# Mutations in a minibinder against a bacterial nucleosidase

The surface this binder covers combines exposed loops, a short stretch of strand and a helix near the end of the target chain. It belongs to 5'-methylthioadenosine/S-adenosylhomocysteine nucleosidase from Psychromonas ingrahamii, and the 88-residue minibinder meets it with its first two helices. All structures and binding outcomes here are computed predictions, and none has been measured.

Target sequence: MKIGIIGAMDEEVSILKAKLNNMETTIIAGCEFYQGELNGKQVILTKSGIGKVAAAVATTLLLERFNPGQVINTGSAGGYDTTLNVGDIVISTEVRFHDVDLTAFGYEIGQMAQLPAAFPADKNLIFAAQKAAETITHLKTIQGLICTGDIFMADPTKAEIARHNFPTMAACEMEAAAIAQVCYQFKVPFVIIRSLSDIAGKKSELSFEQYLPIAAKNASILVEEIINNLN

Starting binder sequence: GFSYFLSDNVTPEELQAMEDAARFMAMIENASDPEDAKIAKAVIISNLANKAPKLYTDEKIKALENMSLEEFMEFLEALKEFVEEKTR

Here is the predicted structure of the unmutated complex.
């Protein structure tokens, strides 16, 4: 079974890319796909680009052209859960959009027309991620809701609106729900693994620039361990 | 010592922040690149400032930032011992 791995930026994929054996690169519509072996497992690693549209394009191509049996998203996020620090990790239980509002037509806040309000992550992948996290004692992880929008959540007012709409949100970022929606439509199991680079609405741009390398590294460490334990 | 950075009266939240900082020492120890170690130090200091602002005032944060990596690792060892004593 092939494992698809998606990150948005070079920083988020470079560590895993460097560990691929027998790597082959394919370019489709400007998206780069790195096929290879990671610790004896067949993987397809791709850099999607930032935002919902870029993520949806890359995920669709990944699923259609390479047919992975499961998808892991790796990267950084802005923190909402007050128990977390920069460098800590959220494992998705489910994913929602925070920037979709069709409530005028009777949908839930965040719910796109004719789609579920939430995209549940795969229970077996969540379990594998939790077991992997337990072997890495310096990484703190929680399981929780990850919300997605085409907004870098630096503005405290926007951050508070999203907190009000999604009071259990652990973290926010810009790709996960697009990846989840495509996986939902293809019926492919997924999980989102995100490490905090910043706290949403609190000097987030500066924190992101400075700490992205650590967040990306911590997410990559967990993703590698998850893959080691999958069949 | 590091008594300037430690207090007899810490809240549970402050103690947790100190424990988290000590846990992150591995990020510096496992750094393969001196620049990654400096970034890890900056992360640890930022987390202390965010989670324990009454204990780690601006002056103390600047003092931590000015430590060498070697001195900062000694601080984290002292912090770990302090947390262990408080949770015994």
């Amino acid at each position: 079974m092939k494992i698809g791995i998606i990150g948005a930026m070079d920083e988020e994929v470079s560590i895993l890319k460097a560990k691929l054996n027998n790597m082959e690169t394919t370019i489709i519509a400007g998206c780069e796909f790195y096929q290879g072996e990671l610790n004896g497992k067949q993987v397809i690693l791709t850099k999607s680009g930032i935002g919902k549209v870029a993520a949806a394009v890359a995920t669709t191509l990944l699923l259609e052209r390479f047919n992975p049996g499961q998808v892991i998203n790796t990267g950084s996020a802005g923190g909402y859960d007050t128990t977390l620090n920069v460098g800590d990790i959220v494992i998705s239980t489910e994913v929602r959009f925070h920037d979709v509002d069709l409530t005028a037509f009777g949908y839930e806040i965040g719910q796109m027309a004719q789609l579920p309000a939430a995209f549940p992550a795969d229970k077996n992948l969540i379990f594998a991620a939790q077991k992997a996290a337990e072997t890495i004692t310096h990484l703190k992880t929680i399981q929780g809701l990850i919300c997605t929008g085409d907004i870098f959540m630096a503005d405290p007012t926007k951050a508070e609106i999203a907190r009000h709409n999604f009071p259990t949100m652990a973290a926010c970022e810009m790709e996960a729900a697009a990846i989840a929606q495509v996986c939902y439509q293809f019926k492919v199991p997924f999980v989102i693994i995100r490490s905090l680079s910043d706290i949403a609405g609190k000097k987030s741009e500066l924190s992101f620039e400075q700490y992205l390398p650590i967040a990306a590294k911590n997410a990559s460490i967990l993703v590698e361990e998850i893959i080691n334990n999958l069949n | 010592g590091f008594s300037y950075f430690l207090s007899d009266n810490v809240t549970p939240e402050e103690l947790q922040a100190m424990e988290d900082a000590a846990r992150f020492m591995a990020m510096i120890e496992n750094a393969s690149d001196p620049e990654d170690a400096k970034i890890a130090k900056a992360v640890i200091i930022s987390n202390l400032a965010n989670k324990a602002p009454k204990l780690y005032t601006d002056e103390k944060i600047k003092a931590l930032e000015n430590m060498s990596l070697e001195e900062f690792m000694e601080f984290l060892e002292a912090l770990k011992e302090f947390v262990e004593e408080k949770t015994r």

Each candidate adds one mutation to the working design, the best so far, and is compared with it.

## Phenylalanine in place of Asp20

Q: What does phenylalanine in place of Asp20 do in the binder's first helix?

A: The candidate ranks lower and is dropped. Aspartate hydrogen-bonds to the target's Asn85, which a phenyl ring cannot do. That loss may be the cause, but the new complex is too uncertain to tell.

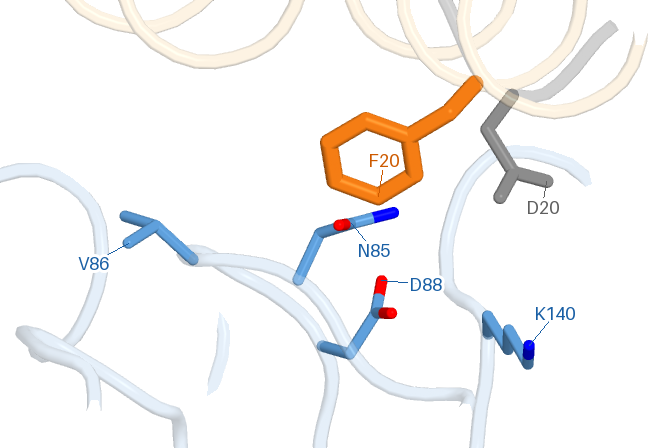
Phenylalanine (new, orange) in place of Asp20 (old, gray), with target residues Asn85, Val86, Asp88 and Lys140 in blue. These views use one predicted model apiece and draw its polar contacts as dashes; the discussion ignores those that don't recur across predictions.

## Aspartate in place of Val43

Q: How does aspartate in place of Val43, in the second helix, fare?

A: Predicted binding is reduced, so valine stays. It rests against the target's Val86, Tyr211 and Ile214, a hydrophobic patch where burying a charge is probably costly. The mutant cannot be placed reliably.

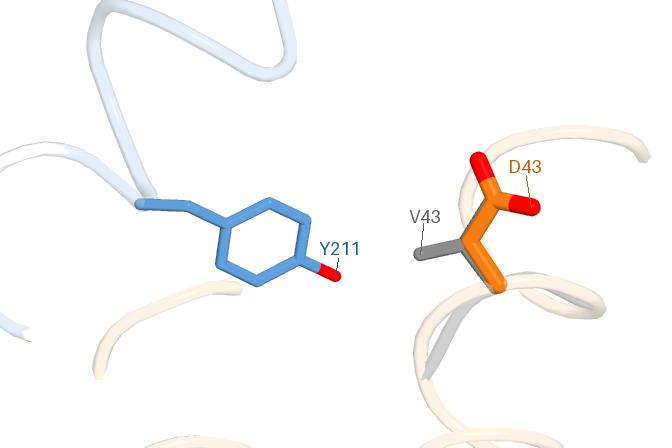
Aspartate in place of Val43, with target Tyr211 and the old binder overlaid on the new pose.

## Glutamate in place of Val43

Q: What about glutamate in place of Val43?

A: It also scores below the working design and is discarded. Its binding geometry is uncertain, but a longer acid presumably suits valine's nonpolar surroundings no better.

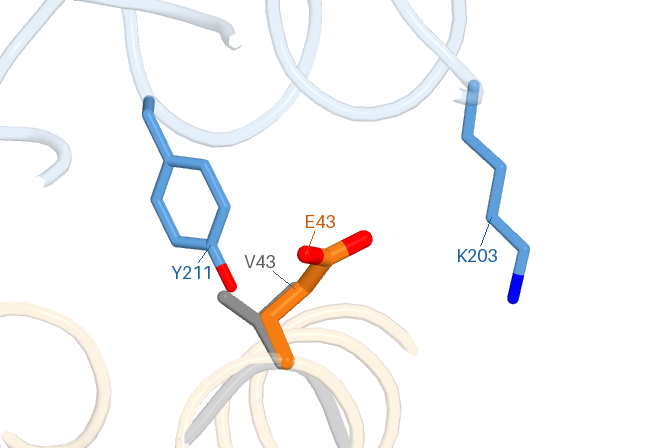
Glutamate in place of Val43, with target Lys203 and Tyr211 and the old binder overlaid on the new pose.

## Leucine in place of Arg23

Q: What follows from leucine in place of Arg23, in the first helix?

A: Predicted affinity decreases, and arginine is retained. On the target, it forms a salt bridge with Asp88, hydrogen-bonds to the His138 backbone and lies against His138 and Lys140. Leucine's side chain can make neither polar link, and the calculation finds no dependable placement for this candidate.

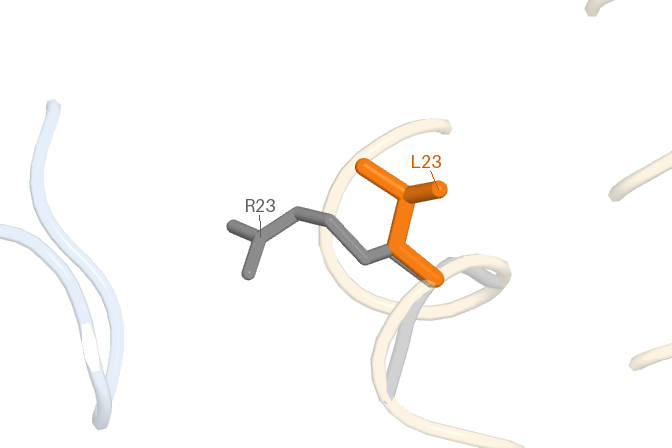
Leucine in place of Arg23, with the old binder overlaid on the new pose.

## Valine in place of Leu55

Q: How does valine in place of Leu55, in a binder loop, compare?

A: It is disfavored by the calculation and left out. Leu55 has no consistent contact with the target and the mutant's position is uncertain, so contacts do not explain this result.

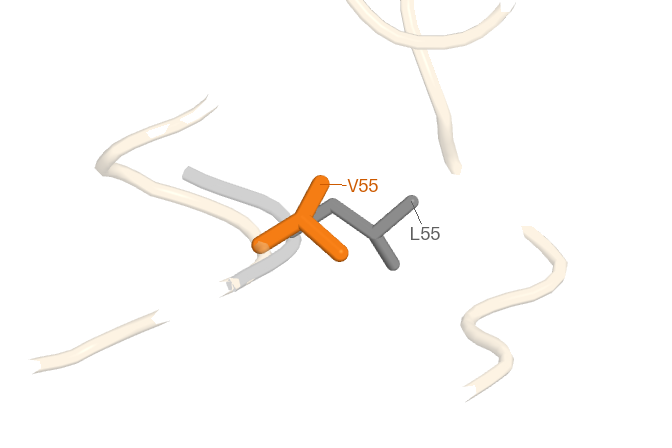
Valine in place of the binder's Leu55.

## Phenylalanine in place of Ser46

Q: What does phenylalanine in place of Ser46 do in the second helix?

A: The candidate ranks far higher and becomes the working design. Serine touches only the target's Tyr211, whereas phenylalanine also reaches Val86 and Ile199. The large ring probably covers hydrophobic surface that a small polar side chain leaves open.

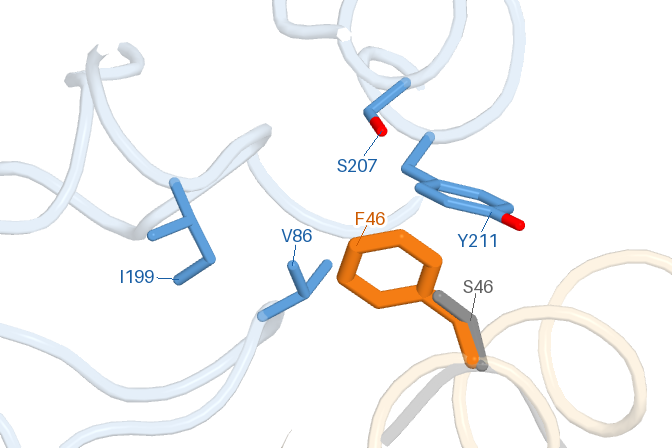
Phenylalanine in place of Ser46, with target Val86, Ile199, Ser207 and Tyr211.

## Arginine in place of Lys51

Q: How does arginine in place of Lys51, further along that helix, fare?

A: Predicted binding is greatly reduced, so lysine stays. Lysine hydrogen-bonds to the target's Asn85 and to the backbone of Thr82 and Leu84. Arginine keeps the Asn85 bond but trades the others for contact with Thr83 and a bond to its backbone, and brings its positive charge near the target's Lys140.

Poorer fit and repulsion plausibly outweigh gains elsewhere, where binder Asp20 forms a salt bridge with Lys140 and Phe46 meets target Ser207. Binder Ile39 also loses contact with target Pro213.

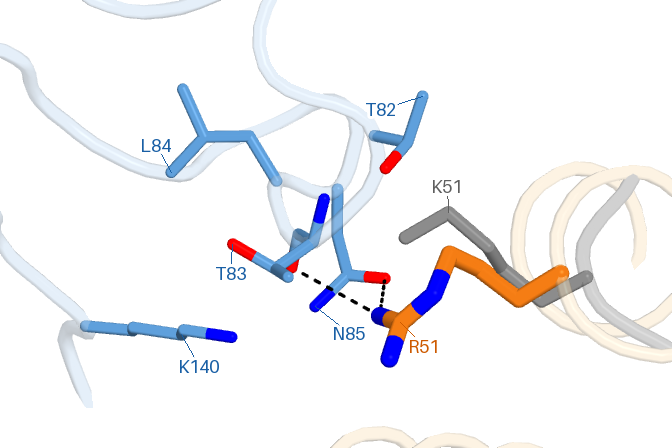
Arginine in place of Lys51, with target Thr82, Thr83, Leu84, Asn85 and Lys140.

## Glutamine in place of Phe24

Q: What follows from glutamine in place of Phe24, in the first helix?

A: Predicted affinity increases sharply, and the mutation is carried forward. Phenylalanine leans on the target's Asn85, while glutamine hydrogen-bonds to the Val86 backbone, suggesting that this spot rewards a polar partner. A hydrogen bond involving backbone also appears between binder Asn30 and target Lys217.

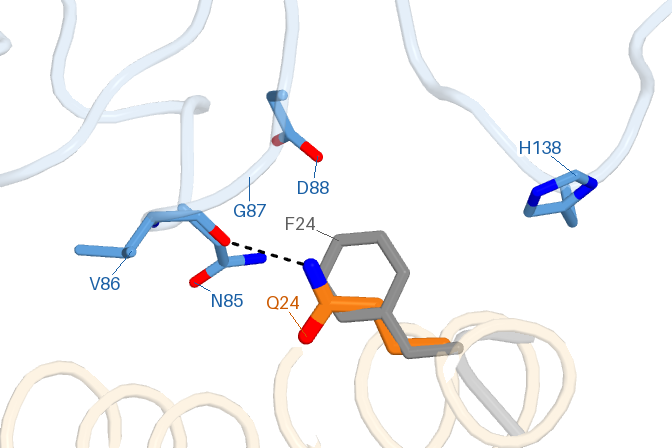
Glutamine in place of Phe24, with target Asn85, Val86, Gly87, Asp88 and His138.

## Aspartate in place of Ser32

Q: How does aspartate in place of Ser32, in the loop between these helices, compare?

A: Predicted binding is essentially unchanged, and serine remains. Serine only grazes the target's Lys217, whereas aspartate forms a salt bridge with it. The cost of drawing both charges out of water may cancel their attraction.

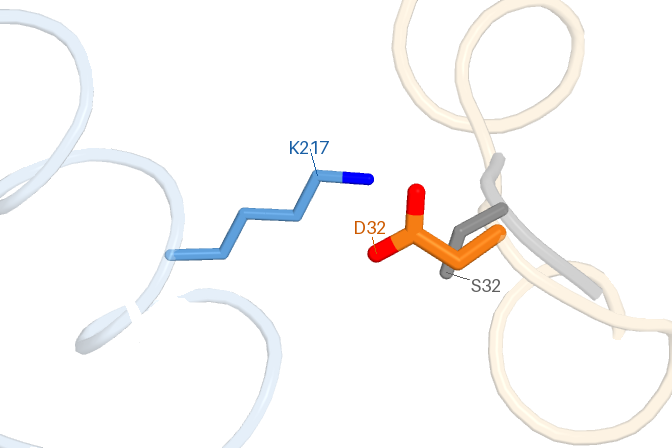
Aspartate in place of Ser32, with target Lys217.

## Leucine in place of Met27

Q: What does leucine in place of Met27 do in the first helix?

A: The candidate ranks about level and is not adopted. Methionine sits against the target's Ile214, while leucine only brushes His138, Leu139, Ile214 and Asn218. Binder Ile39 loses contact with target Tyr211, and binder Asn50 its hydrogen bond to target Lys202. The contacts do not explain why these losses cost so little.

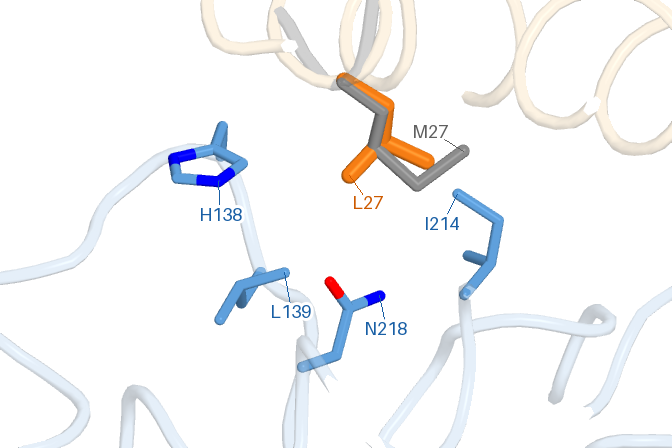
Leucine in place of Met27, with target His138, Leu139, Ile214 and Asn218.

## Serine in place of Arg23

Q: How does serine in place of Arg23 fare?

A: It scores below the working design, which keeps arginine. In this design arginine simply lies against the target's His138. Serine hardly reaches that residue, and binder Met27 loses contact with target Ile214. Since leucine also ranks lower here, arginine's reach may matter even without the earlier salt bridge.

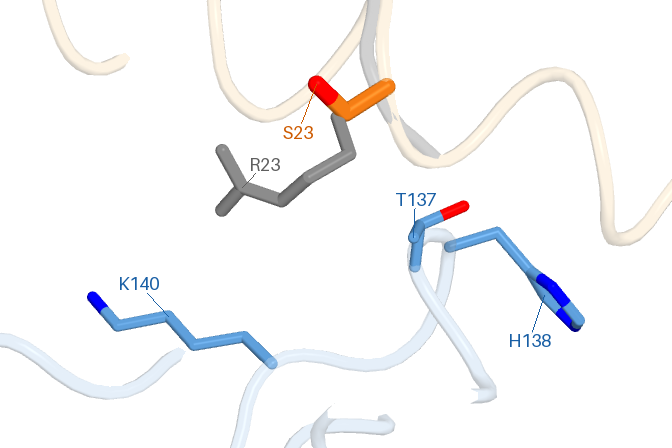
Serine in place of Arg23, with target Thr137, His138 and Lys140.

## Glutamate in place of Asp36

Q: What follows from glutamate in place of Asp36, in the second helix?

A: Predicted binding is slightly improved, and glutamate joins the working design. Aspartate only skims the target's Ile214 and Lys217. Glutamate, probably helped by its extra carbon, lies along Lys217 and forms a salt bridge with it. Binder Ala40 also comes to rest on Ile214.

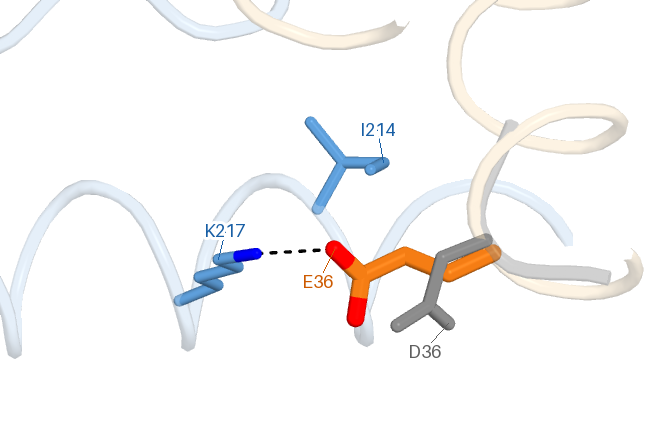
Glutamate in place of Asp36, with target Ile214 and Lys217.

## Aspartate in place of Asn50

Q: How does aspartate in place of Asn50, in the same helix, compare?

A: It scores about the same, so asparagine stays. A hydrogen bond to the target's Lys202 becomes a salt bridge, but binder Lys51 loses its bonds to target Asn85 and the Thr82 backbone. These changes may offset each other.

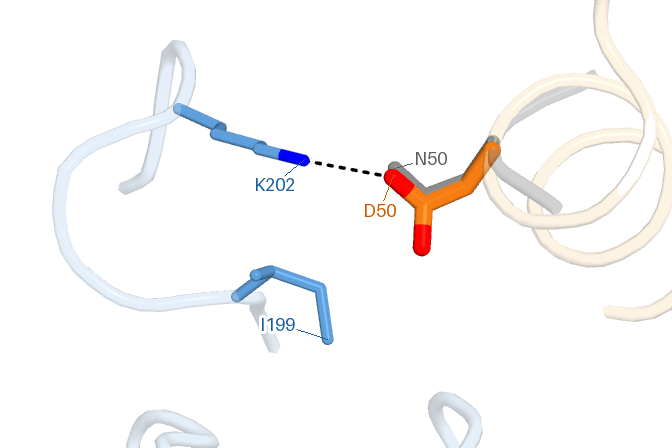
Aspartate in place of Asn50, with target Ile199 and Lys202.

## Isoleucine in place of Gln24

Q: What does isoleucine in place of Gln24 do?

A: The candidate ranks lower, and glutamine is kept. Isoleucine gives up the bond to the target's Val86 backbone and makes only glancing contact with His138. Binder Arg23 regains its bond to the His138 backbone, but Ala40 and Asn50 lose their target partners, Ile214 and Lys202. Neither isoleucine nor phenylalanine has a hydrogen-bonding side chain, a likely reason both trail glutamine.

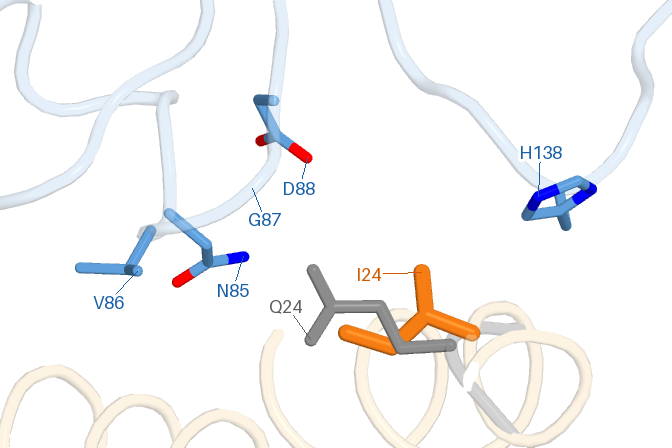
Isoleucine in place of Gln24, with target Asn85, Val86, Gly87, Asp88 and His138.

## Isoleucine in place of Val43

Q: How does isoleucine in place of Val43 fare?

A: Predicted affinity is about the same, and valine remains. Both contact the target's Val86, Tyr211 and Ile214. Elsewhere, binder Arg23 meets target Lys140, Glu36 replaces Met27 and Ala40 against target Ile214, and Asn50 loses its bond to target Lys202. Taken with the two acids, this suggests that nonpolar character matters more here than exact size.

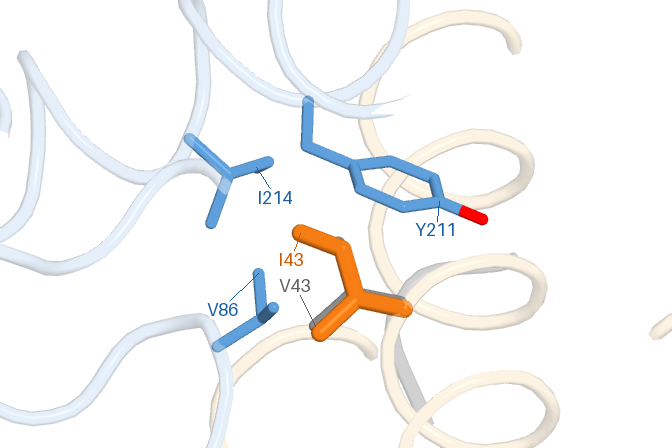
Isoleucine in place of Val43, with target Val86, Tyr211 and Ile214.

## The resulting design

The best design overall ranks far higher than the start. It carries glutamine in place of Phe24, glutamate in place of Asp36 and phenylalanine in place of Ser46.

Final binder sequence: GFSYFLSDNVTPEELQAMEDAARQMAMIENASDPEEAKIAKAVIIFNLANKAPKLYTDEKIKALENMSLEEFMEFLEALKEFVEEKTR

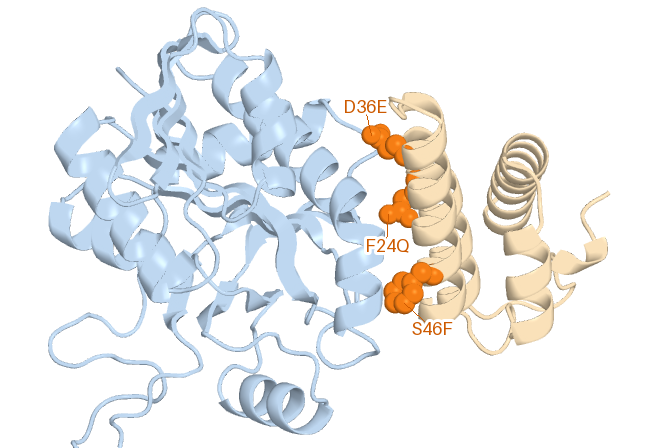
The whole final complex, with the target pale blue, the binder pale orange and the side chains that differ from the start as orange spheres.

## What this target wants from a binder

The predictions favor a hydrophobic center on the binder's second helix. Ile39, Ala40, valine or isoleucine at 43 and an aromatic ring at 46 together cover the target's Val86, Ile199, Tyr211, Pro213 and Ile214. Beside them, binder position 27 accepts methionine or leucine.

Along the target's loop from Thr82 to Val86, they favor hydrogen-bonding side chains: Asp20, Gln24 and Lys51, accompanied by the untested Asn47. At the rim, they favor a long arginine at 23 against target His138 and, slightly, glutamate at 36 against target Lys217. Salt bridges added from binder positions 32 and 50 bring no clear predicted gain.

The calculation disfavors acids at binder position 43, nonpolar side chains at 24, phenylalanine at 20, leucine or serine at 23, valine at 55 and, strongly, arginine at 51, even though it preserves the charge.